Nanobody substitutions against bacterial exodeoxyribonuclease 7 small subunit

Target, exodeoxyribonuclease 7 small subunit: MSDKKTQTFETQLEKLEEIVGQLESGELNLDDSLKKFEEGVQLFKSCKDKLSKAEKKIAQLNESLNEEELD

Starting nanobody, numbered sequentially along the chain: EVQLVESGGGQVETGGSLRLSCQASGSNFEDVYIAWFRQRPGKEREFVATIIDIFTFKTYGSSVKGRFTISRDNAKSTVYLQMNSLKPEDTAVYYCYATEDDDESWGQGTQVTVSS

The two are predicted to dock like this:
């Protein structure tokens, strides 16, 4: 893990899985549990945003294809 | 600001079940992320479970996994915790915790007591 400036969707998912494992372990104190929960939420929101943007692009493509087919 | 109200606590025998509710208000529920914590007697609050999205992304603490189930109803702005196969060690005040952007909130707590 050497590049903190570039996070791909796959890297974000790996980090989220790590956070999940830490929360599930029962070894975190309260403060660390809250920090990890909030980190997990932020990573999830970033992943969801990337998926939402991809869904919008696919919808735009489908509208274009449908117009060409309906002639 | 998110406001949280827990309910559904009570006294139950070992092996019994309870369903807790955490109702959120004062914010757009789709932007609110909720986790359950509990405080056992003489202990610090500890993580129990969370559900992050409508796709049911769920995480449980190891001590409750397989016995507790978390769910979310966006139409009712409510997160539920179904607690099955309860043990005396589950006796605690259960709190919901919510985060929304820069805001964090705790509920008042609901007492769960499991008798032997």
């Amino acid at each position: 893990m050497s590049d903190k400036k570039t996070q791909t969707f796959e890297t974000q998912l790996e980090k989220l899985e790590e956070i999940v494992g830490q929360l599930e372990s029962g070894e975190l104190n309260l403060d660390d549990s809250l920090k990890k929960f909030e980190e997990g939420v932020q990573l999830f929101k970033s992943c969801k945003d990337k998926l939402s943007k991809a869904e919008k692009k696919i919808a735009q493509l489908n509208e274009s294809l449908n117009e060409e087919e309906l002639d | 600001e998110v406001q949280l109200v827990e309910s559904g606590g009570g006294q139950v025998e070992t092996g019994g079940s309870l369903r807790l509710s955490c109702q959120a208000s004062g914010s757009n529920f789709e932007d609110v992320y909720i986790a359950w914590f509990r405080q056992r007697p003489g202990k610090e609050r500890e993580f129990v479970a969370t559900i992050i999205d409508i796709f049911t992304f769920k995480t449980y603490g190891s001590s409750v996994k397989g016995r507790f189930t978390i769910s979310r109803d966006n139409a009712k702005s409510t997160v539920y915790l179904q607690m099955n196969s309860l043990k005396p060690e589950d006796t605690a005040v259960y709190y919901c915790y919510a985060t929304e952007d820069d805001d964090e909130s705790w509920g008042q707590g609901t007492q769960v007591t499991v008798s032997s």

All structures and binding changes described here are computational predictions, not laboratory observations.

1. A35S/D53Y/T59M was made in the starting design, where A35 rested on target F37, D53 met target F44 and formed a salt bridge with target K48, and T59 touched target V20. The predicted effect was a large impairment, so the starting design remained the running best. S35 stayed on target F37, Y53 lost steady contact, and M59 spread across target V20, L23 and E24. A hydroxyl at position 35 may have fitted poorly against the aromatic ring, though no substitution was tested alone.

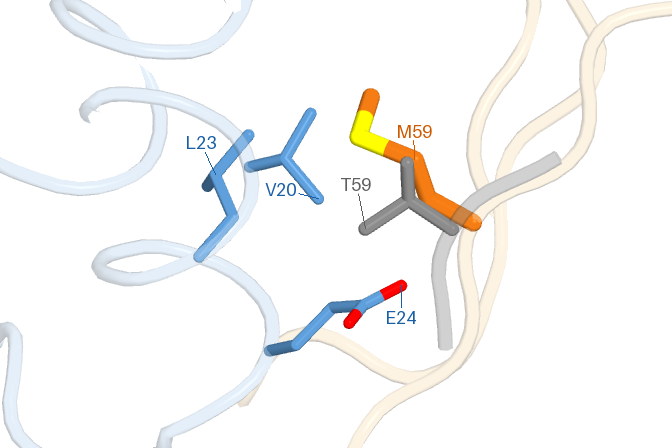
T59M beside target V20, L23 and E24, with the old side chain gray, the new one orange and target residues blue. In every panel, a dashed line is a polar contact in that particular model; the text goes by what most predictions agree on, which may be fewer bonds.

2. T50A/F57V/T99I changed residues that lay against target F37 (T50), target L16 (F57), and target F37 and V41 (T99). With these present, the binder's grip was predicted to hold about steady, and they were not kept. A50 and I99 both retained target F37, I99 traded target V41 for E38, and V57 only grazed target V20. Continued cover of target F37 may explain the tolerance.

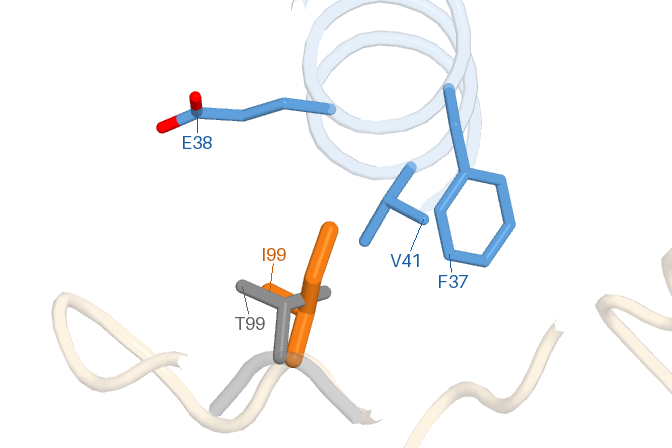
T99I with target F37, E38 and V41.

3. D53R/T59Y/E104N altered D53, beside target F44 and K48; T59, on target V20; and E104, near the like charge of target E38. Where these were made, computed affinity was roughly preserved, and the running best stood. R53 formed a salt bridge with target E55 instead, Y59 lay along target V20 and E24, and N104 skimmed target E38. Exchanging salt bridges and removing a likely repulsion apparently brought no net benefit.

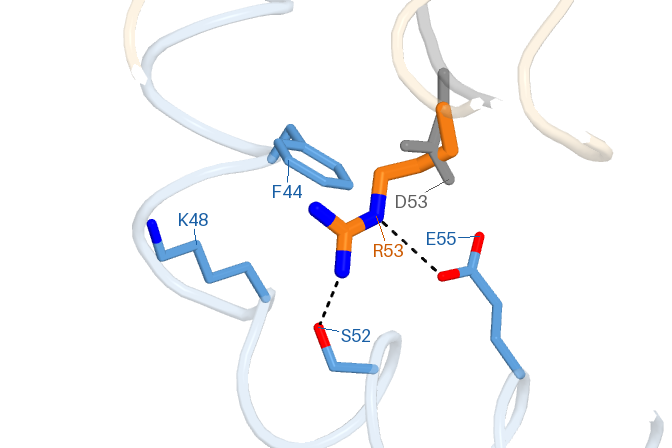
D53R with target F44, K48, S52 and E55.

4. I54A/T99V/E104S replaced I54 in CDR2, which had no stable contact, and two CDR3 residues: T99, on target F37 and V41, and E104, near target E38. Predicted binding came out stronger than for the running best, and all three were carried forward. A54 still had no consistent partner, V99 rested on target F37, and S104 brushed target E38. Nonpolar contact and less repulsion could have helped, but similar changes had accompanied no gain in trials 2 and 3, so the contacts left the cause unclear.

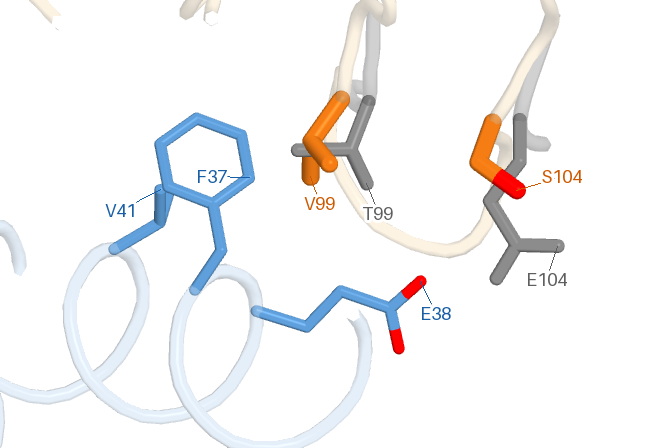
T99V/E104S with target F37, E38 and V41.

5. Y33M/T50I/V99L changed Y33 in CDR1, which spanned target V41, F44 and K45, along with T50 and V99, both on target F37. The target was expected to find this variant a looser partner, and it was set aside. All three new side chains touched target F37, L99 also reached target E38 and V41, and binder Y97 lost its hydrogen bond to target E38. Crowding around target F37 may have disturbed that bond.

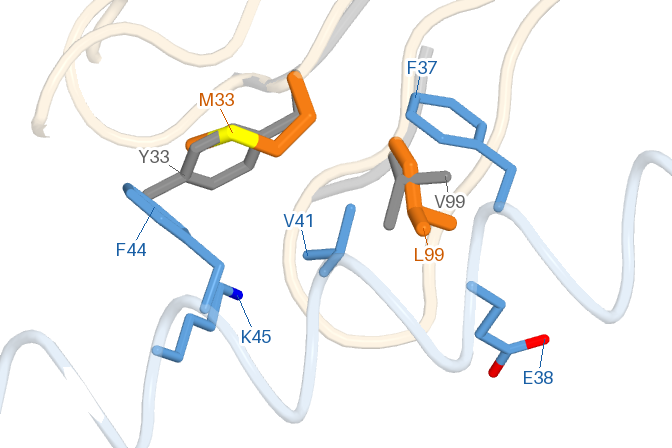
Y33M/V99L with target F37, E38, V41, F44 and K45.

6. I34Q/A35M/F57M involved I34, which grazed target F37; A35, which sat against it; and F57, then on target L16 and V20. The bottom line was much poorer predicted binding, and the set was dropped. M35 still met target F37, but M57 scarcely reached target V20, and hydrogen bonds were lost from binder E44 to target L30 and from binder T59 and S62 to target E24. The longer side chain at 35 may have pushed the surfaces out of register.

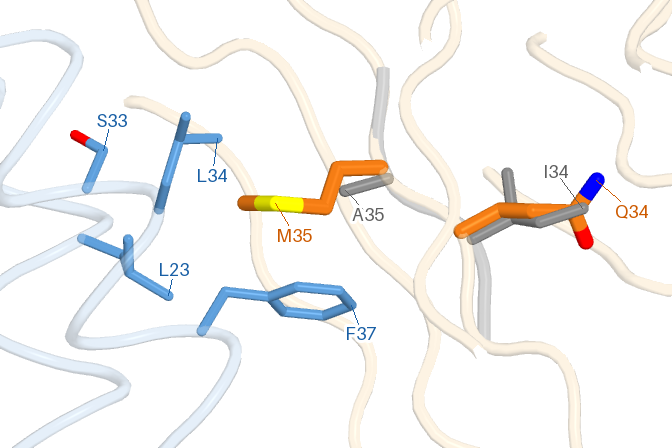
A35M/I34Q with target L23, S33, L34 and F37.

7. T59S/V99T/S104E shortened T59, which touched target V20 and hydrogen-bonded to target E24, and restored the starting residues in place of V99, on target F37, and S104, near target E38. The prediction was a probable wash, leaving the running best in place. S59 kept its hydrogen bond, T99 formed one with target E38, and E104 made no lasting contact. The reversions' small apparent cost hinted that I54A had mattered in trial 4, although T59S could have masked a loss.

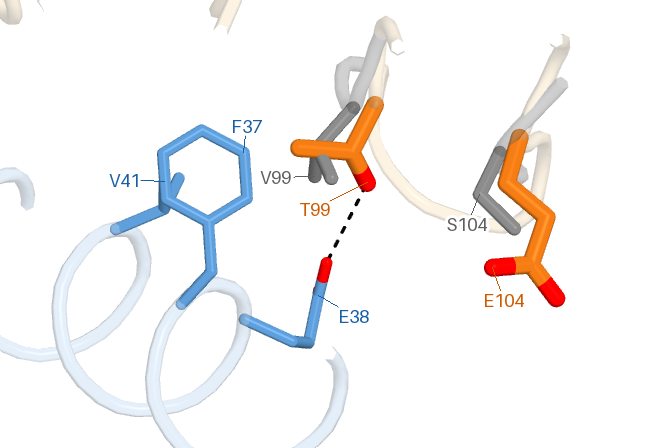
V99T/S104E with target F37, E38 and V41.

8. A35Q/T59S/Y97W changed A35, on target F37; T59, at target V20 and E24; and Y97 in CDR3, which lay against target L34 and F37 and hydrogen-bonded to target E38. With these present, the binder's hold was predicted to loosen greatly, and none was retained. The complex could not be modelled reliably, so new contacts were unknown. Since T59S had been tolerated in trial 7, added bulk beside target F37 was the likelier cause.

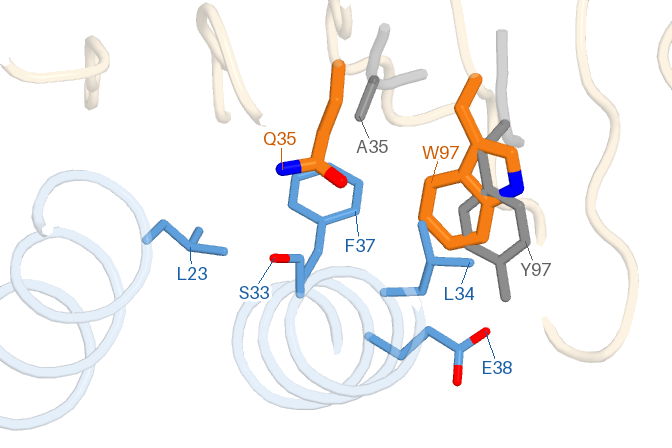
Y97W/A35Q with target L23, S33, L34, F37 and E38.

9. I34V/A35L/D101Y replaced I34 and A35, respectively near and against target F37, and D101, which formed a salt bridge with target K45. Computed affinity fell sharply, and the variant was discarded. Y101 only brushed target K45. L35 stayed on target F37 and binder Y33 joined it, while binder Y97 lost that contact and hydrogen bonds to the backbone of target L30 and E24 disappeared. Leucine may have taken up room that Y97 needed.

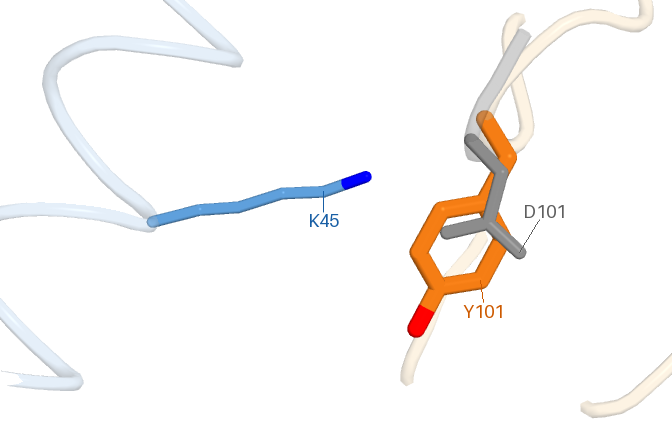
D101Y with target K45.

10. A35G/F57P/S104I altered A35, on target F37; F57, on target L16 and V20; and S104, at the edge of target E38. Modelled binding came out far weaker than for the running best, which was retained. I104 settled against target E38, but G35 hardly reached target F37 and P57 had no stable contact. Losing the alanine methyl and the phenyl ring probably left nonpolar surface uncovered, and both glycine and proline can alter backbone shape.

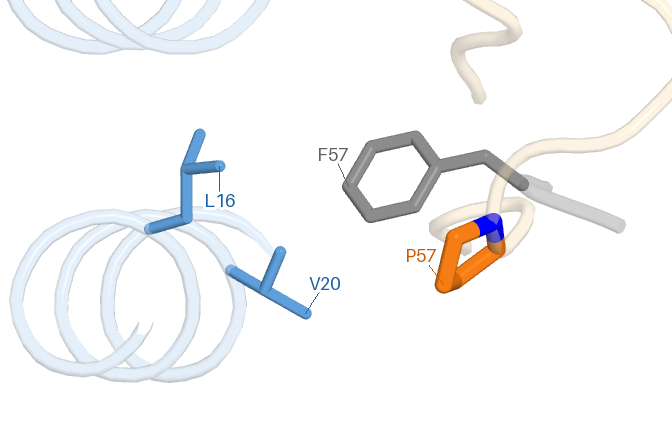
F57P with target L16 and V20.

11. F57M/Y97L/V99I changed F57, on target L16 and V20; Y97, at target L34, F37 and E38; and V99, on target F37. The target was predicted to find this binder a looser partner, so it was not adopted. M57 touched target L16 and F44, I99 touched target F37 and E38, and L97 kept target L34 and F37. Leucine cannot supply tyrosine's hydrogen bond to target E38, a plausible cost alongside the lost bond from binder T59 to target E24.

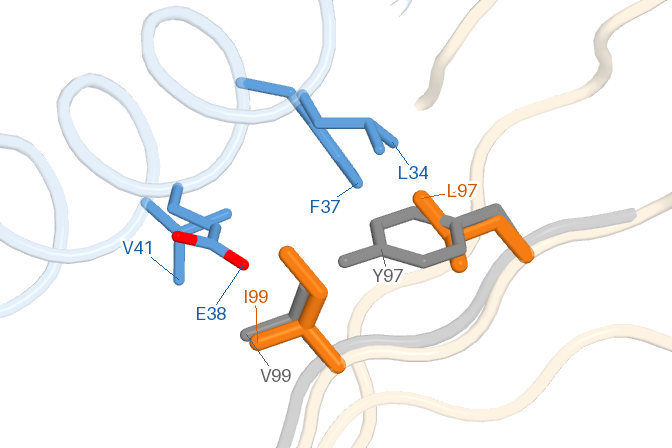
Y97L/V99I with target L34, F37, E38 and V41.

12. Y33N/D53Q/T56N replaced Y33, on target V41, F44 and K45; D53, by then only skimming target F44; and T56, which had no steady partner. The bottom line was improved predicted binding, and this became the running best. N33 kept only target V41, Q53 and N56 made no lasting contact, and binder D101 lost its salt bridge with target K45. However, the unchanged binder F55 now lay against target F44, C47 and K48. Removing the tyrosine may have let CDR2 settle onto this helix, though that substitution was not isolated.

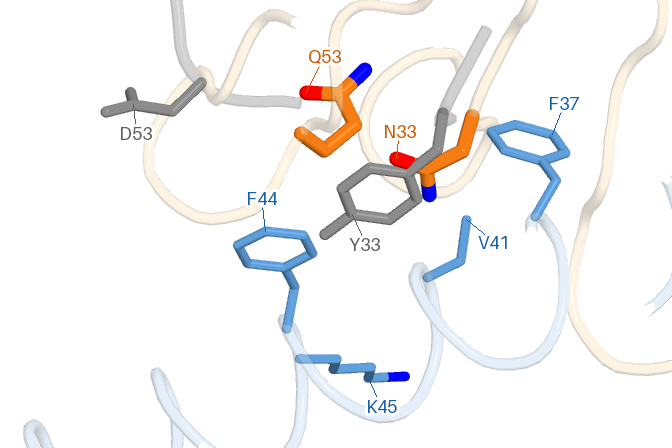
Y33N/D53Q with target F37, V41, F44 and K45.

13. I34W/A54Y/Y97L changed I34, just reaching target F37; A54, now against target F44 and K48; and Y97, at target L34, F37 and E38. The prediction was a probable impairment, and the set was not kept. Y54 added target K45 and W34 remained marginal, while L97 made only slight contact with target L34. As in trial 11, losing the ring and hydroxyl of Y97 was a likely contributor.

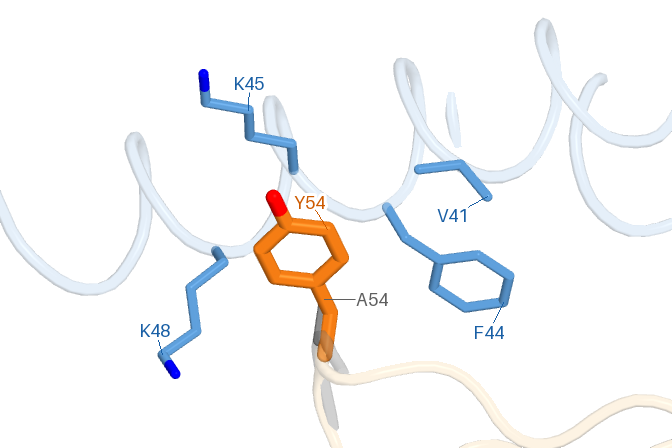
A54Y with target V41, F44, K45 and K48.

14. A35W/F57M/V99L replaced A35, on target F37; F57, now on target V20 and F44; and V99, on target F37 and E38. With these present, the binder's hold was expected to loosen severely, and the running best stood. No dependable binding arrangement emerged. In line with the earlier variants at position 35, tryptophan was probably too large for the space beside target F37.

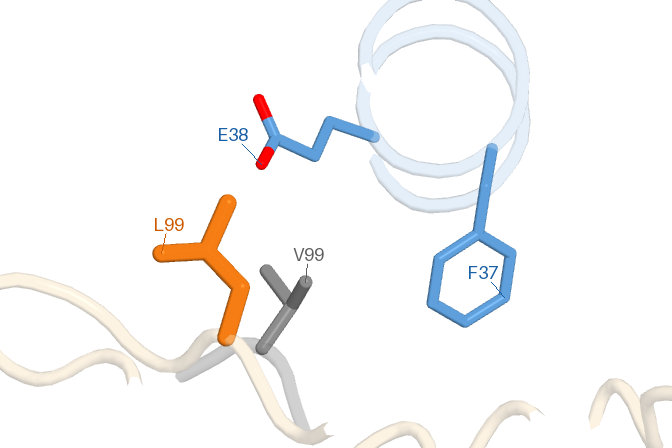
V99L, laid onto the earlier design's pose, with target F37 and E38.

15. V32I/N33D/K58T changed N33, which touched target V41, and V32 and K58, neither in steady contact with the target. Predicted affinity was essentially preserved, and the substitutions were not carried forward. D33 still met target V41, while I32 and T58 stayed uninvolved. Aspartate closely resembles asparagine in shape, suggesting that size and polarity mattered more than charge at position 33.

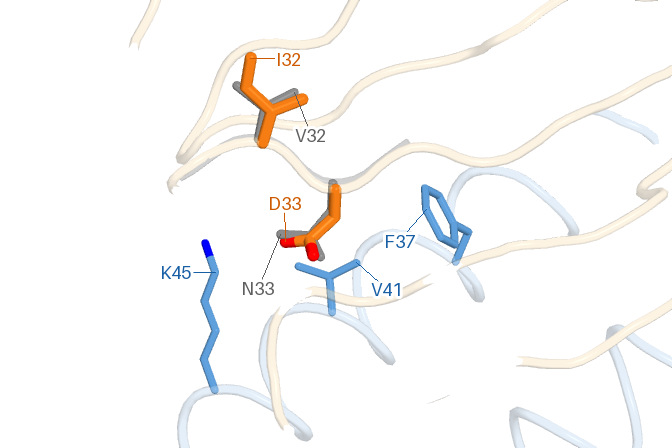
N33D/V32I with target F37, V41 and K45.

16. N33V/I34V/S104F altered N33, on target V41, and I34 and S104, which lightly touched target F37 and E38 respectively. Computed binding came out much weaker than for the running best, and the variant was dropped. V33 reached target F37, V41 and F44, and F104 lay against target E38, but binder I52 lost target F37 and binder F55 lost target K48. The new nonpolar contacts may have displaced CDR2, and a phenyl ring offers little to a carboxylate.

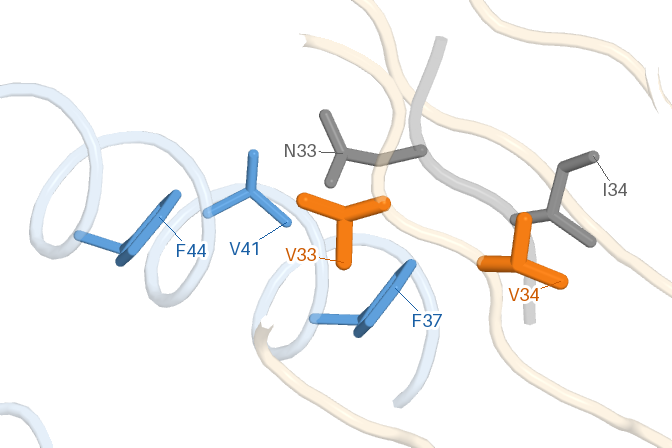
N33V/I34V with target F37, V41 and F44.

17. A54F/F57S/V99K replaced A54, on target F44 and K48; F57, on target V20 and F44; and V99, on target F37 and E38. The target was predicted to find this a far looser partner, and it was rejected. F54 gained target L51 while binder F55 lost target K48 and L51. S57 had no stable contact, and K99 kept only target E38. Lost hydrophobic contact probably outweighed the restored salt bridge from binder D101 to target K45.

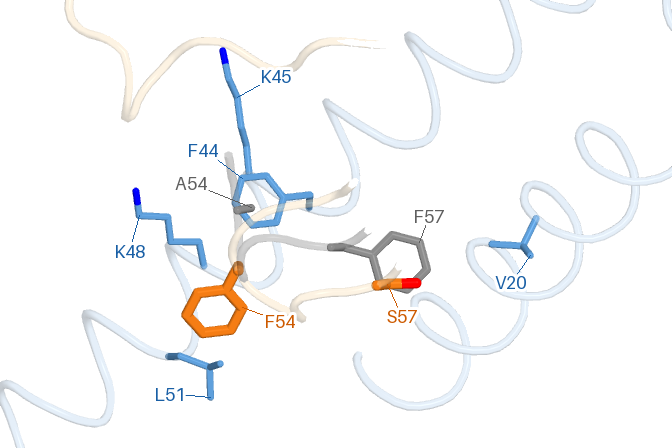
A54F/F57S with target V20, F44, K45, K48 and L51.

18. I34Y/T50Y/Y97S changed residues around target F37: I34 grazed it, T50 rested on it, and Y97 met it along with target L34 and E38. The bottom line was far poorer predicted binding, and the running best was unchanged. The binder could not be placed with confidence. Crowding from Y50 and removal of the Y97 ring were plausible causes, with no contacts available to confirm them.

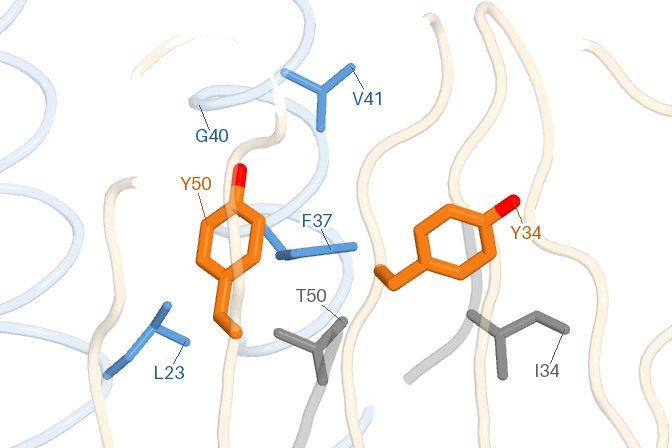
T50Y/I34Y with target L23, F37, G40 and V41.

The best design overall came from trial 12 and carried Y33N/D53Q/I54A/T56N/T99V/E104S. It was predicted to bind far better than the starting design, with a confidently modelled interface.

Final nanobody: EVQLVESGGGQVETGGSLRLSCQASGSNFEDVNIAWFRQRPGKEREFVATIIQAFNFKTYGSSVKGRFTISRDNAKSTVYLQMNSLKPEDTAVYYCYAVEDDDSSWGQGTQVTVSS

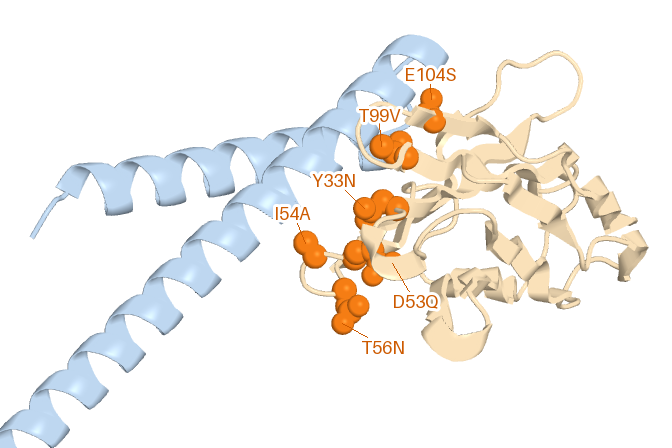
The whole final complex, with the target pale blue, the binder pale orange and side chains that differ from the start as orange spheres.

The predictions favored close, uncrowded cover of the target's hydrophobic helical surface. Around target F37, that meant alanine at binder position 35, modest side chains at 50 and 99, and tyrosine at 97, which also touched target L34 and hydrogen-bonded to target E38. Toward target V41, F44 and K48, they favored a small polar residue at binder position 33 together with I52, a small A54 and aromatic F55, while binder F57 bridged target V20 and F44.

Framework contacts, which were never varied, completed the interface. Binder F37, E44, R45 and W106 gathered around target L30, binder F47 met target L23, and binder S62 and K65 joined T59 of CDR2 in polar contacts with target E24.

The predictions disfavored every variant that replaced binder I34, A35 or Y97, as well as those with proline or serine at 57, lysine at 99, aromatics at 54 or large nonpolar residues at 104. Salt bridges to target K45 and K48 appeared dispensable. Because substitutions always came in groups, each of these preferences is an inference.